Target, the bacterial CRISPR-associated endoribonuclease Cas2: MIVLITYDITEPKRLTALHHFLKEFGLNTQKSVFECDIDEAGIRKIRTYCRDHLDIATDSVRIYKICSRCINKVILSGLGLKVTQLEYRII

Starting design, a 90-residue minibinder: PSPLDRRLKVLFNAMGQAAMEAEPGSPEMRRRLAAILRAAARFARRSRRKGADPEEIAYFERMTSGAAELVLAGFVEVIYIRPPPKIRLN

Co-folded model of the target and the binder:
């Protein structure tokens, strides 16, 4: 499924560690809003990592799940998601 | 991160908050998303006056308008990973 991820991490070392973890999912760490294609198991891994390694008093992560039926809508809206561009080219 | 990239995160977090707190398509959601889109438009105009990269401005405008459209339609589910603050009520 397509997700967008935002996060607010106050400690630079925790931010760097989070970026390293997220590279497993192919995330581009140069953007403040990250887009990727992951499944529910991937989401559970991210939730577990955050619980175990982030400072829950100061850190936050938001995952924006885009419904699979909405992929056509994303293309029509012009939202620049990498996965939607690949599906566009298959036509 | 550029000023546009930082602003994009702020506006996405506001849209995510609206998605968690208001019904899709409701008058409250429309009001909140309209305010967010007005803030996006003001920031984009300011960025143009300051000579920011036109392609970065275009990305900012597409992401903000596209995300707002999906949130309004109810096509976005938000997972918020933050433990609640410790609150003791008497």
């Amino acid at each position: 499924m397509i997700v967008l991820i935002t996060y607010d991490i106050t400690e630079p070392k925790r931010l760097t560690a989070l970026h390293h973890f997220l590279k497993e999912f192919g995330l581009n760490t140069q953007k403040s809003v990250f887009e990727c294609d992951i499944d529910e198991a991937g989401i559970r891994k991210i939730r577990t990592y955050c619980r175990d390694h982030l400072d829950i008093a100061t850190d936050s992560v938001r995952i924006y799940k885009i419904c699979s039926r909405c992929i056509n809508k994303v293309i029509l809206s012009g939202l620049g998601l990498k996965v939607t561009q690949l599906e566009y080219r298959i036509i | 991160p550029s000023p546009l990239d930082r602003r994009l995160k702020v506006l996405f977090n506001a849209m995510g908050q609206a998605a968690m707190e208001a019904e899709p398509g409701s008058p409250e959601m429309r009001r909140r998303l309209a305010a967010i889109l007005r803030a996006a438009a003001r920031f984009a105009r300011r960025s143009r006056r300051k000579g920011a990269d036109p392609e970065e401005i275009a990305y900012f405008e597409r992401m903000t308008s596209g995300a707002a459209e999906l949130v309004l339609a109810g096509f976005v589910e938000v997972i918020y990973i933050r433990p609640p603050p410790k609150i003791r009520l008497n």

The site centred on the target's strands, especially Leu4 to Asp8 and Ser60 to Ile66, flanked by helices and the loop carrying Ser32 and Val33. The binder met it with helices 1 and 3 and a strand paired along the target's backbone.

All structures and all effects on binding were computed, not measured. Each variant was compared with the baseline, the best design up to that point, and only improvements were carried forward.

## Variant 1: Glu77Trp

Glu77, in the binder's strand, made a backbone hydrogen bond and a salt bridge with target Lys65. With tryptophan, predicted affinity fell. No reliable complex emerged, but the bulky ring may have fitted poorly beside the paired strands.

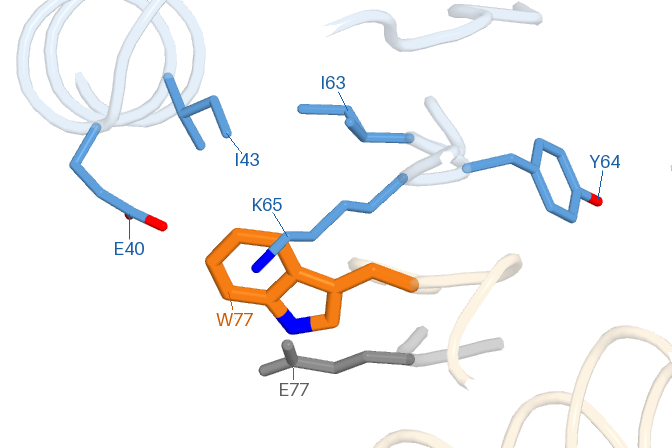
Glu77Trp near target Ile63, Tyr64 and Lys65, with the old side chain gray, the new one orange and target residues blue. Each close-up shows one of several predicted models, with close polar atoms joined by dashes; a bond that most other predictions lack is treated as absent in the text.

## Variant 2: Lys9Gly

From helix 1, Lys9 formed a salt bridge with target Asp8, hydrogen-bonded to the Tyr7 backbone and touched Thr6 and Ser32. Predicted affinity fell, and the binder could not be placed with confidence. Glycine probably cost those side-chain interactions and may have loosened the helix.

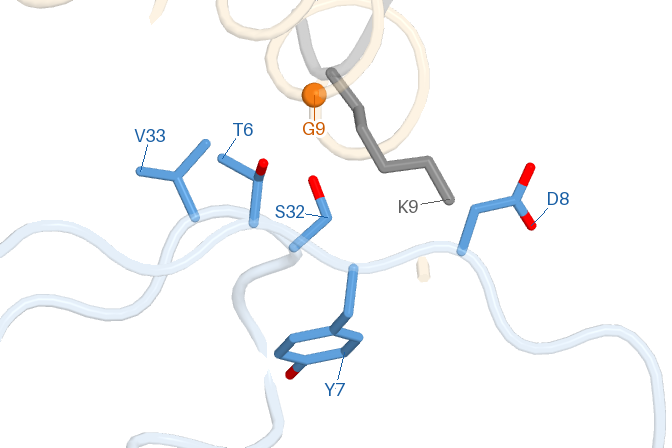
Lys9Gly beside target Thr6, Tyr7, Asp8 and Ser32.

## Variant 3: Phe75Arg

The binder's loop residue Phe75 rested against target Cys70 and Lys73 and shared a backbone hydrogen bond with Cys67. Arginine left predicted affinity about the same. It retained both cysteine contacts, suggesting that the ring was dispensable.

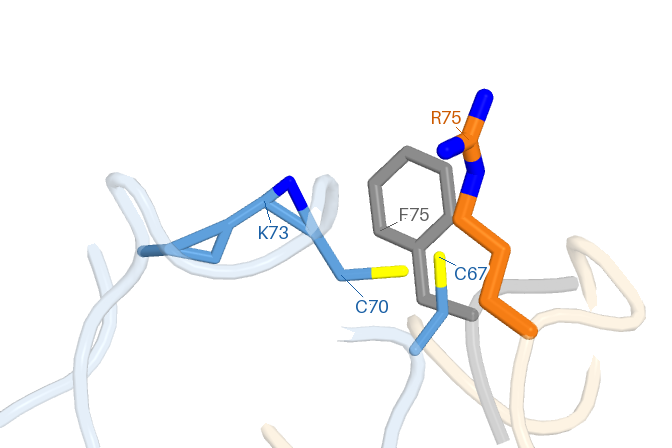
Phe75Arg with target Cys67, Cys70 and Lys73.

## Variant 4: Lys9Glu/Val76Trp

These mutations reversed the charge facing target Asp8 and enlarged a strand valine lying against target Tyr64. Predicted affinity fell, leaving no dependable model of the complex. Repulsion from Asp8 or crowding at Tyr64 could have contributed, but their effects were not separated.

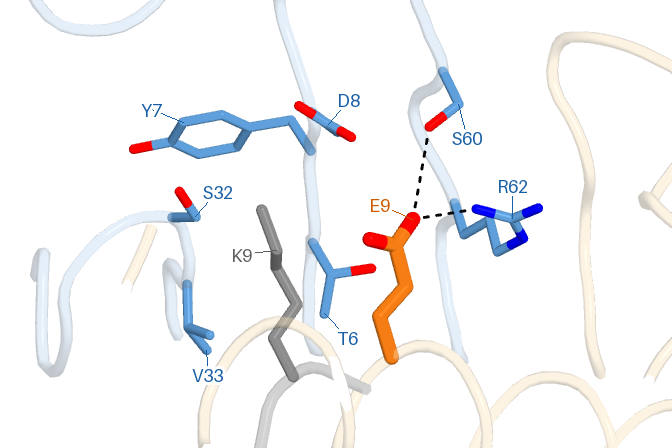
Lys9Glu near target Thr6, Asp8 and Ser32.

## Variant 5: Ala67Phe

Ala67, in helix 3, only grazed target Leu79. Predicted affinity rose with phenylalanine, and this variant became the baseline. The ring reached target Leu4 and Tyr64, while binder Leu70 gained contact with target Ile66. Filling this hydrophobic space apparently outweighed the loss of binder Glu77's salt bridge.

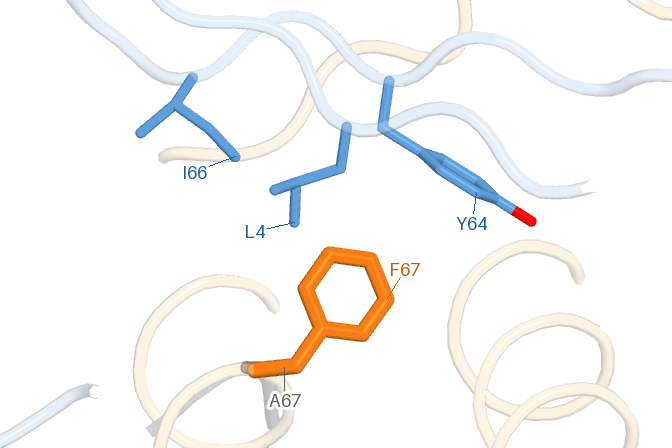
Ala67Phe among target Leu4, Tyr64 and Ile66.

## Variant 6: Glu77Gln

Binder Glu77 now held target Lys65 through its backbone alone. Removing the charge made no appreciable difference to predicted affinity. Glutamine preserved that bond, so the earlier result with tryptophan more likely reflected bulk than lost charge.

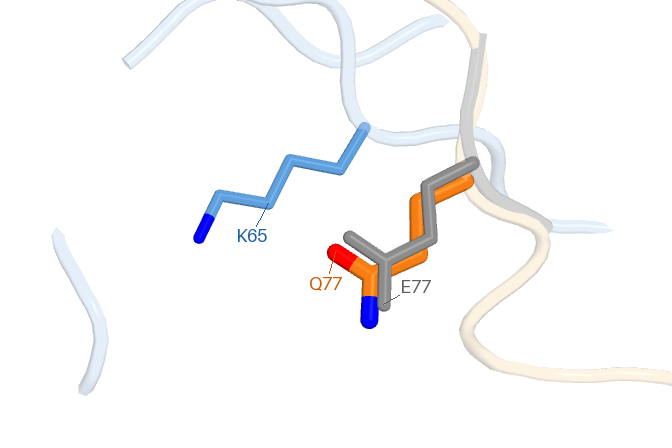
Glu77Gln beside target Lys65.

## Variant 7: Gly16Leu

Gly16, in helix 1, made only glancing contact with target Tyr64. Leucine caused a large fall in predicted affinity. The binding arrangement was uncertain, but the helix plausibly passed too close to the target to accommodate a large side chain.

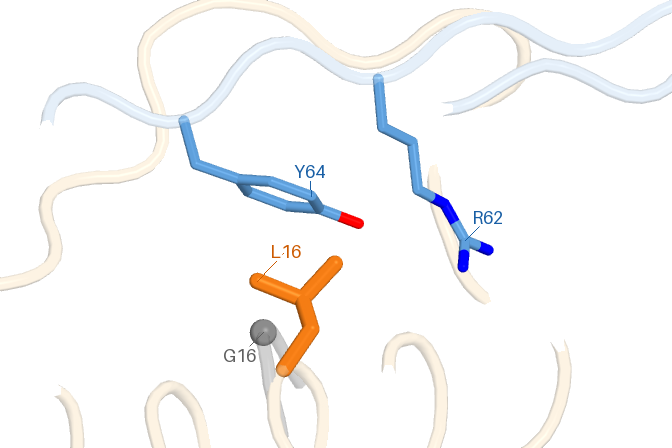
Gly16Leu facing target Arg62 and Tyr64.

## Variant 8: Arg82Gly

Just beyond the binder's strand, Arg82 touched target Cys50, Leu54 and Ile56 and hydrogen-bonded to the Cys50 and Val61 backbones. Predicted affinity rose sharply, and the mutation joined the baseline.

Glycine merely brushed target Ile56 and Asp59, so its own contacts did not explain the gain. Its flexibility may have let the rest of the binder settle: Asp5, Lys9 and Glu77 gained packing against target Lys31, Thr6 and Lys65, respectively, although some other contacts disappeared.

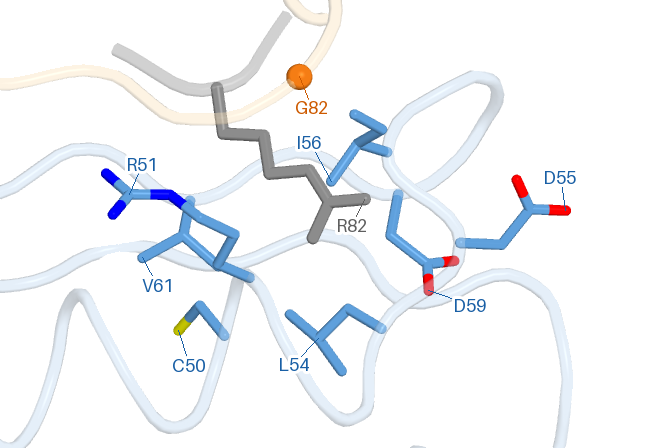
Arg82Gly near target Cys50, Leu54, Ile56 and Asp59.

## Variant 9: Phe67Leu/Phe75Ile

Binder Phe67 lay against target Leu4 and Tyr64, and binder Phe75 against target Cys70. When both rings were replaced, predicted affinity fell. Leu67 no longer reached target Leu4, whereas Ile75 kept the old contacts and added target Ile71. The shorter reach at position 67 was the likelier cause, though it was not tested alone.

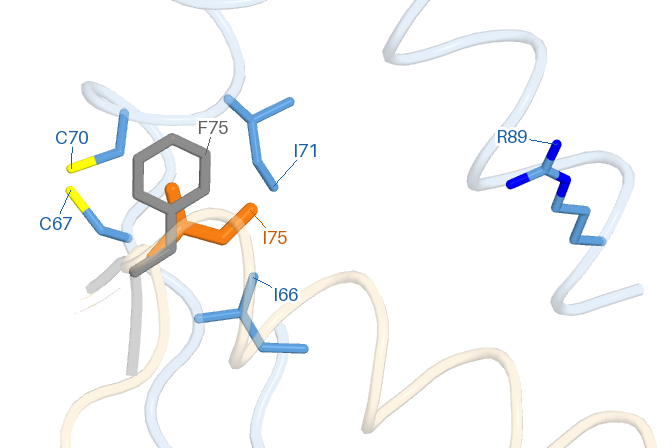
Phe75Ile with target Cys67, Cys70 and Ile71.

## Variant 10: Leu8Asp

Leu8, in helix 1, made a hydrophobic contact with target Val33. Predicted affinity fell steeply. Aspartate only skimmed target Gln30, and binder Lys9 and Asn13 lost interactions with target Thr6. A charge at this nonpolar patch probably unsettled the helix's seating.

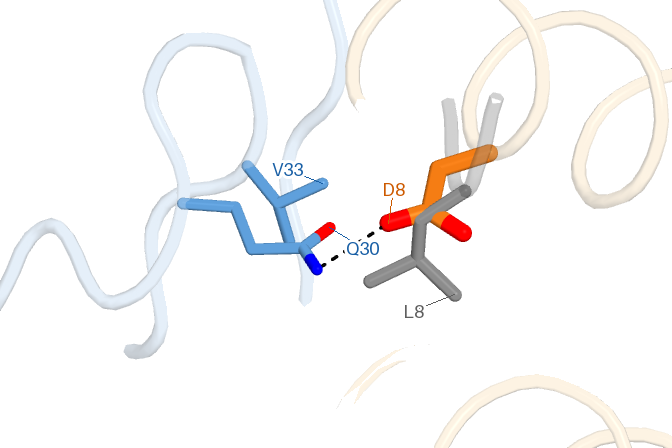
Leu8Asp near target Gln30 and Val33.

## Variant 11: Ser65Thr

Ser65, in helix 3, had no persistent contact with the target. Predicted affinity held steady with threonine. It made no lasting contact either, which likely explained why the extra methyl group mattered little.

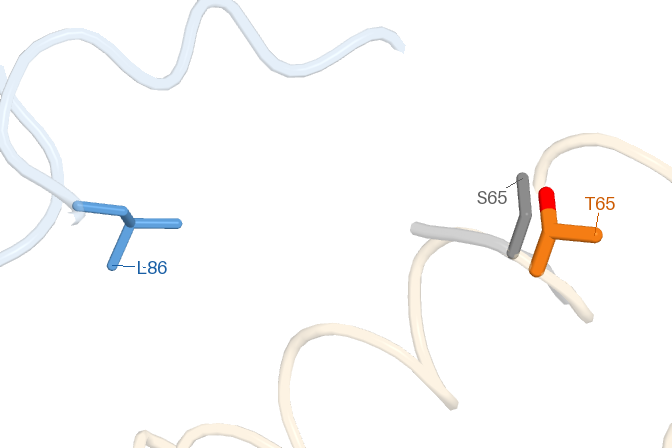
Ser65Thr shown with target Leu86.

## Variant 12: Tyr59Ile/Tyr80Gln

Tyr59 in helix 3 touched target Gly78, and Tyr80 in the binder's strand leaned on target Arg62. Predicted affinity rose, and both mutations entered the baseline. Ile59 had no stable target contact, while Gln80 hydrogen-bonded to target Ser60, Arg62 and the Val61 backbone. An amide seemed well suited to this polar surface, but neither mutation could be credited alone.

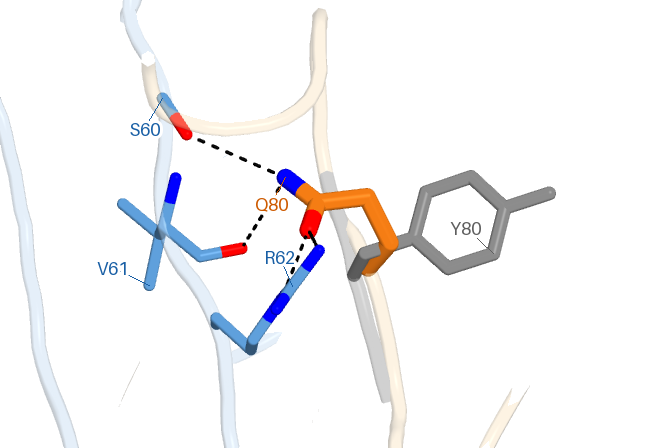
Tyr80Gln beside target Ser60, Val61 and Arg62.

## Variant 13: Ile81Gln

Ile81, ending the binder's strand, nestled against target Arg47, Cys50 and Val61 and paired with the Val61 backbone. There was little change in predicted affinity. Glutamine kept those contacts and added a hydrogen bond to Arg47, perhaps just repaying the cost of removing water from its amide.

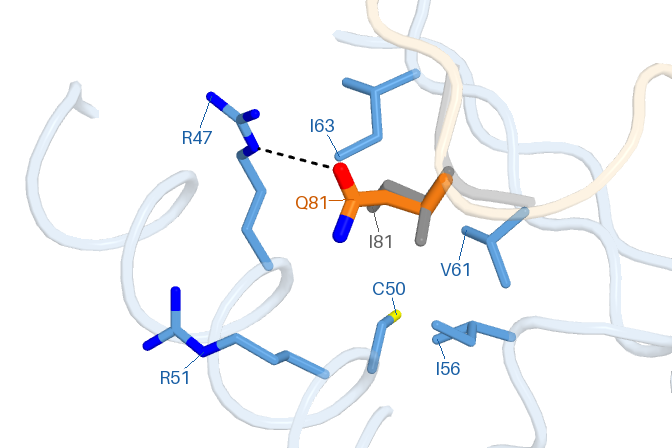
Ile81Gln among target Arg47, Cys50 and Val61.

## Variant 14: Arg62Gln

The binder's own Arg62, in helix 3, scarcely reached target Gly80. Predicted affinity stayed level. Glutamine found no steady partner on the target, consistent with a peripheral position.

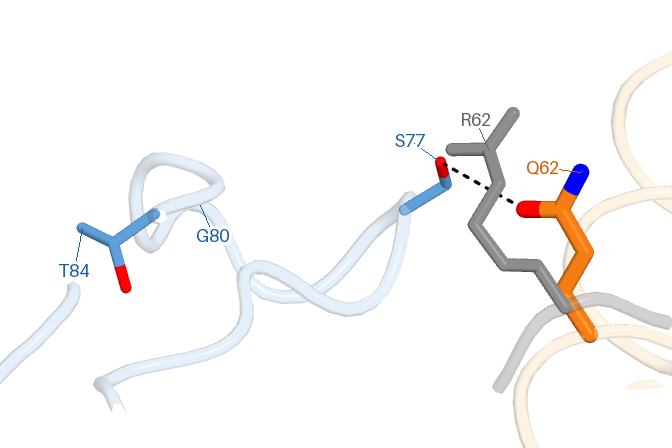
Binder mutation Arg62Gln with target Ser77, Gly80 and Thr84.

## Variant 15: Phe12Ile

Phe12, in helix 1, covered target Leu4 and Val33, and its backbone hydrogen-bonded to Tyr64. Isoleucine roughly preserved predicted affinity. It settled against target Tyr64 instead, so one hydrophobic contact may have substituted for the others.

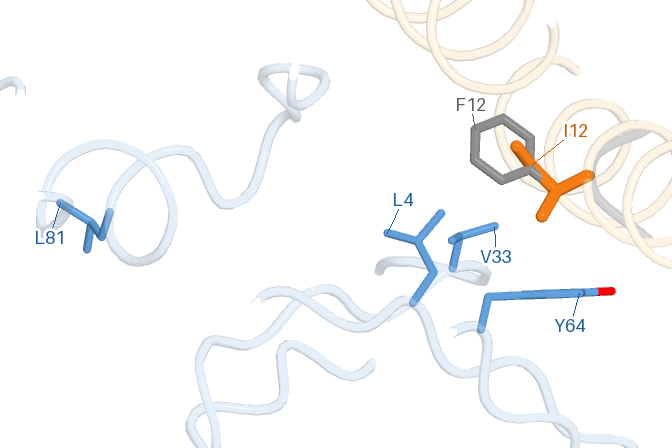
Phe12Ile among target Leu4, Val33 and Tyr64.

## Variant 16: Asp5Glu

Early in helix 1, Asp5 touched target Lys31 and hydrogen-bonded to both the side chain and backbone of Ser32. Lengthening it by one carbon brought a large fall in predicted affinity. Glutamate still met Lys31 but lost both bonds, implying that the carboxylate's exact reach mattered.

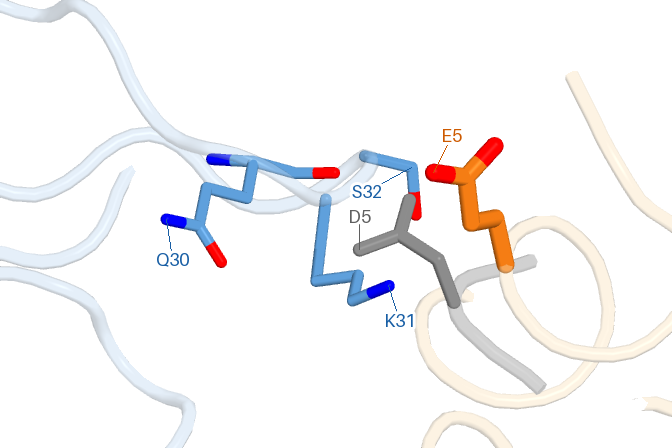
Asp5Glu beside target Gln30, Lys31 and Ser32.

## Variant 17: Pro85Ser

Pro85, in the binder's tail, sat against target Arg62. Predicted affinity was essentially unchanged. Serine hydrogen-bonded to target Asp8, possibly offsetting contacts lost here and at binder Pro1 and Asn13.

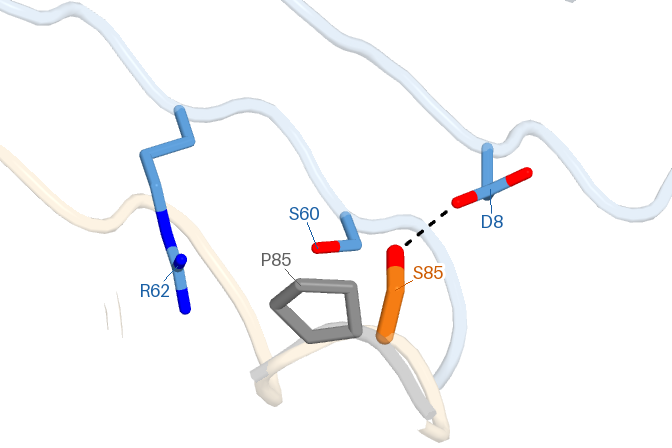
Pro85Ser near target Asp8, Ser60 and Arg62.

## Variant 18: Phe75Arg

In the current baseline, binder Phe75 touched target Cys67 and Cys70 and bonded to the Cys67 backbone. Predicted affinity again held steady with arginine. It lost the Cys67 interactions but stayed against Cys70 and hydrogen-bonded to its backbone, apparently an even exchange.

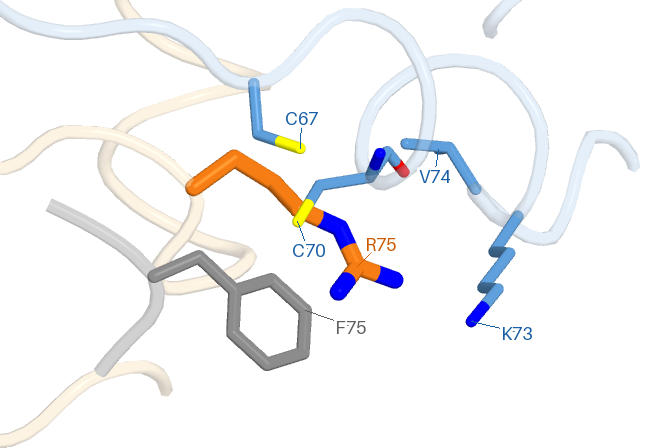
Phe75Arg with target Cys67, Cys70, Lys73 and Val74.

## The best design and its lessons

Variant 12 was the best overall. It carried Tyr59Ile/Ala67Phe/Tyr80Gln/Arg82Gly, and its predicted affinity stood far above that of the start.

Final sequence: PSPLDRRLKVLFNAMGQAAMEAEPGSPEMRRRLAAILRAAARFARRSRRKGADPEEIAIFERMTSGFAELVLAGFVEVIQIGPPPKIRLN

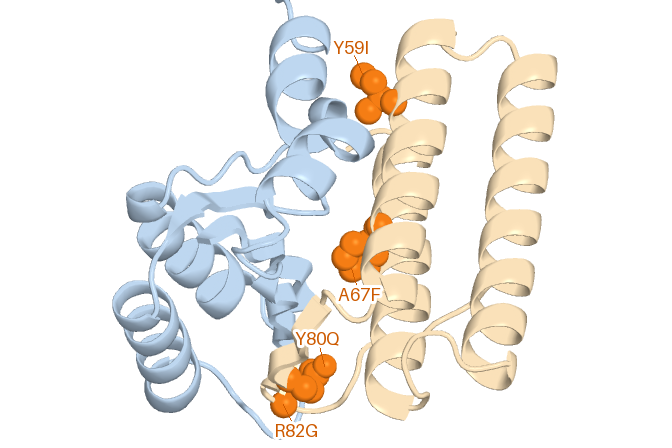
The final complex, with the target pale blue, the binder pale orange and side chains that differ from the start as orange spheres.

On helix 1, the predictions favored a short carboxylate at binder position 5 for target Ser32, a hydrophobic residue at 8 for target Val33, and lysine at 9 for target Asp8. Position 12 accepted either phenylalanine or isoleucine, while 16 did best as glycine. On helix 3, they favored an aromatic ring at 67 spanning target Leu4 and Tyr64.

The binder's strand paired with the target's backbone through positions 77, 79 and 81, and benefited from glycine just beyond it at 82. Hydrogen-bonding glutamine at 80 was favored in combination with isoleucine at 59. Binder positions 62, 65, 75, 81 and 85 tolerated the single mutations tried.

The changes to avoid, according to the predictions, were a longer acid at binder position 5, negative charge at 8, loss of the lysine at 9, bulk at 16 or 77, and probably a smaller side chain at 67.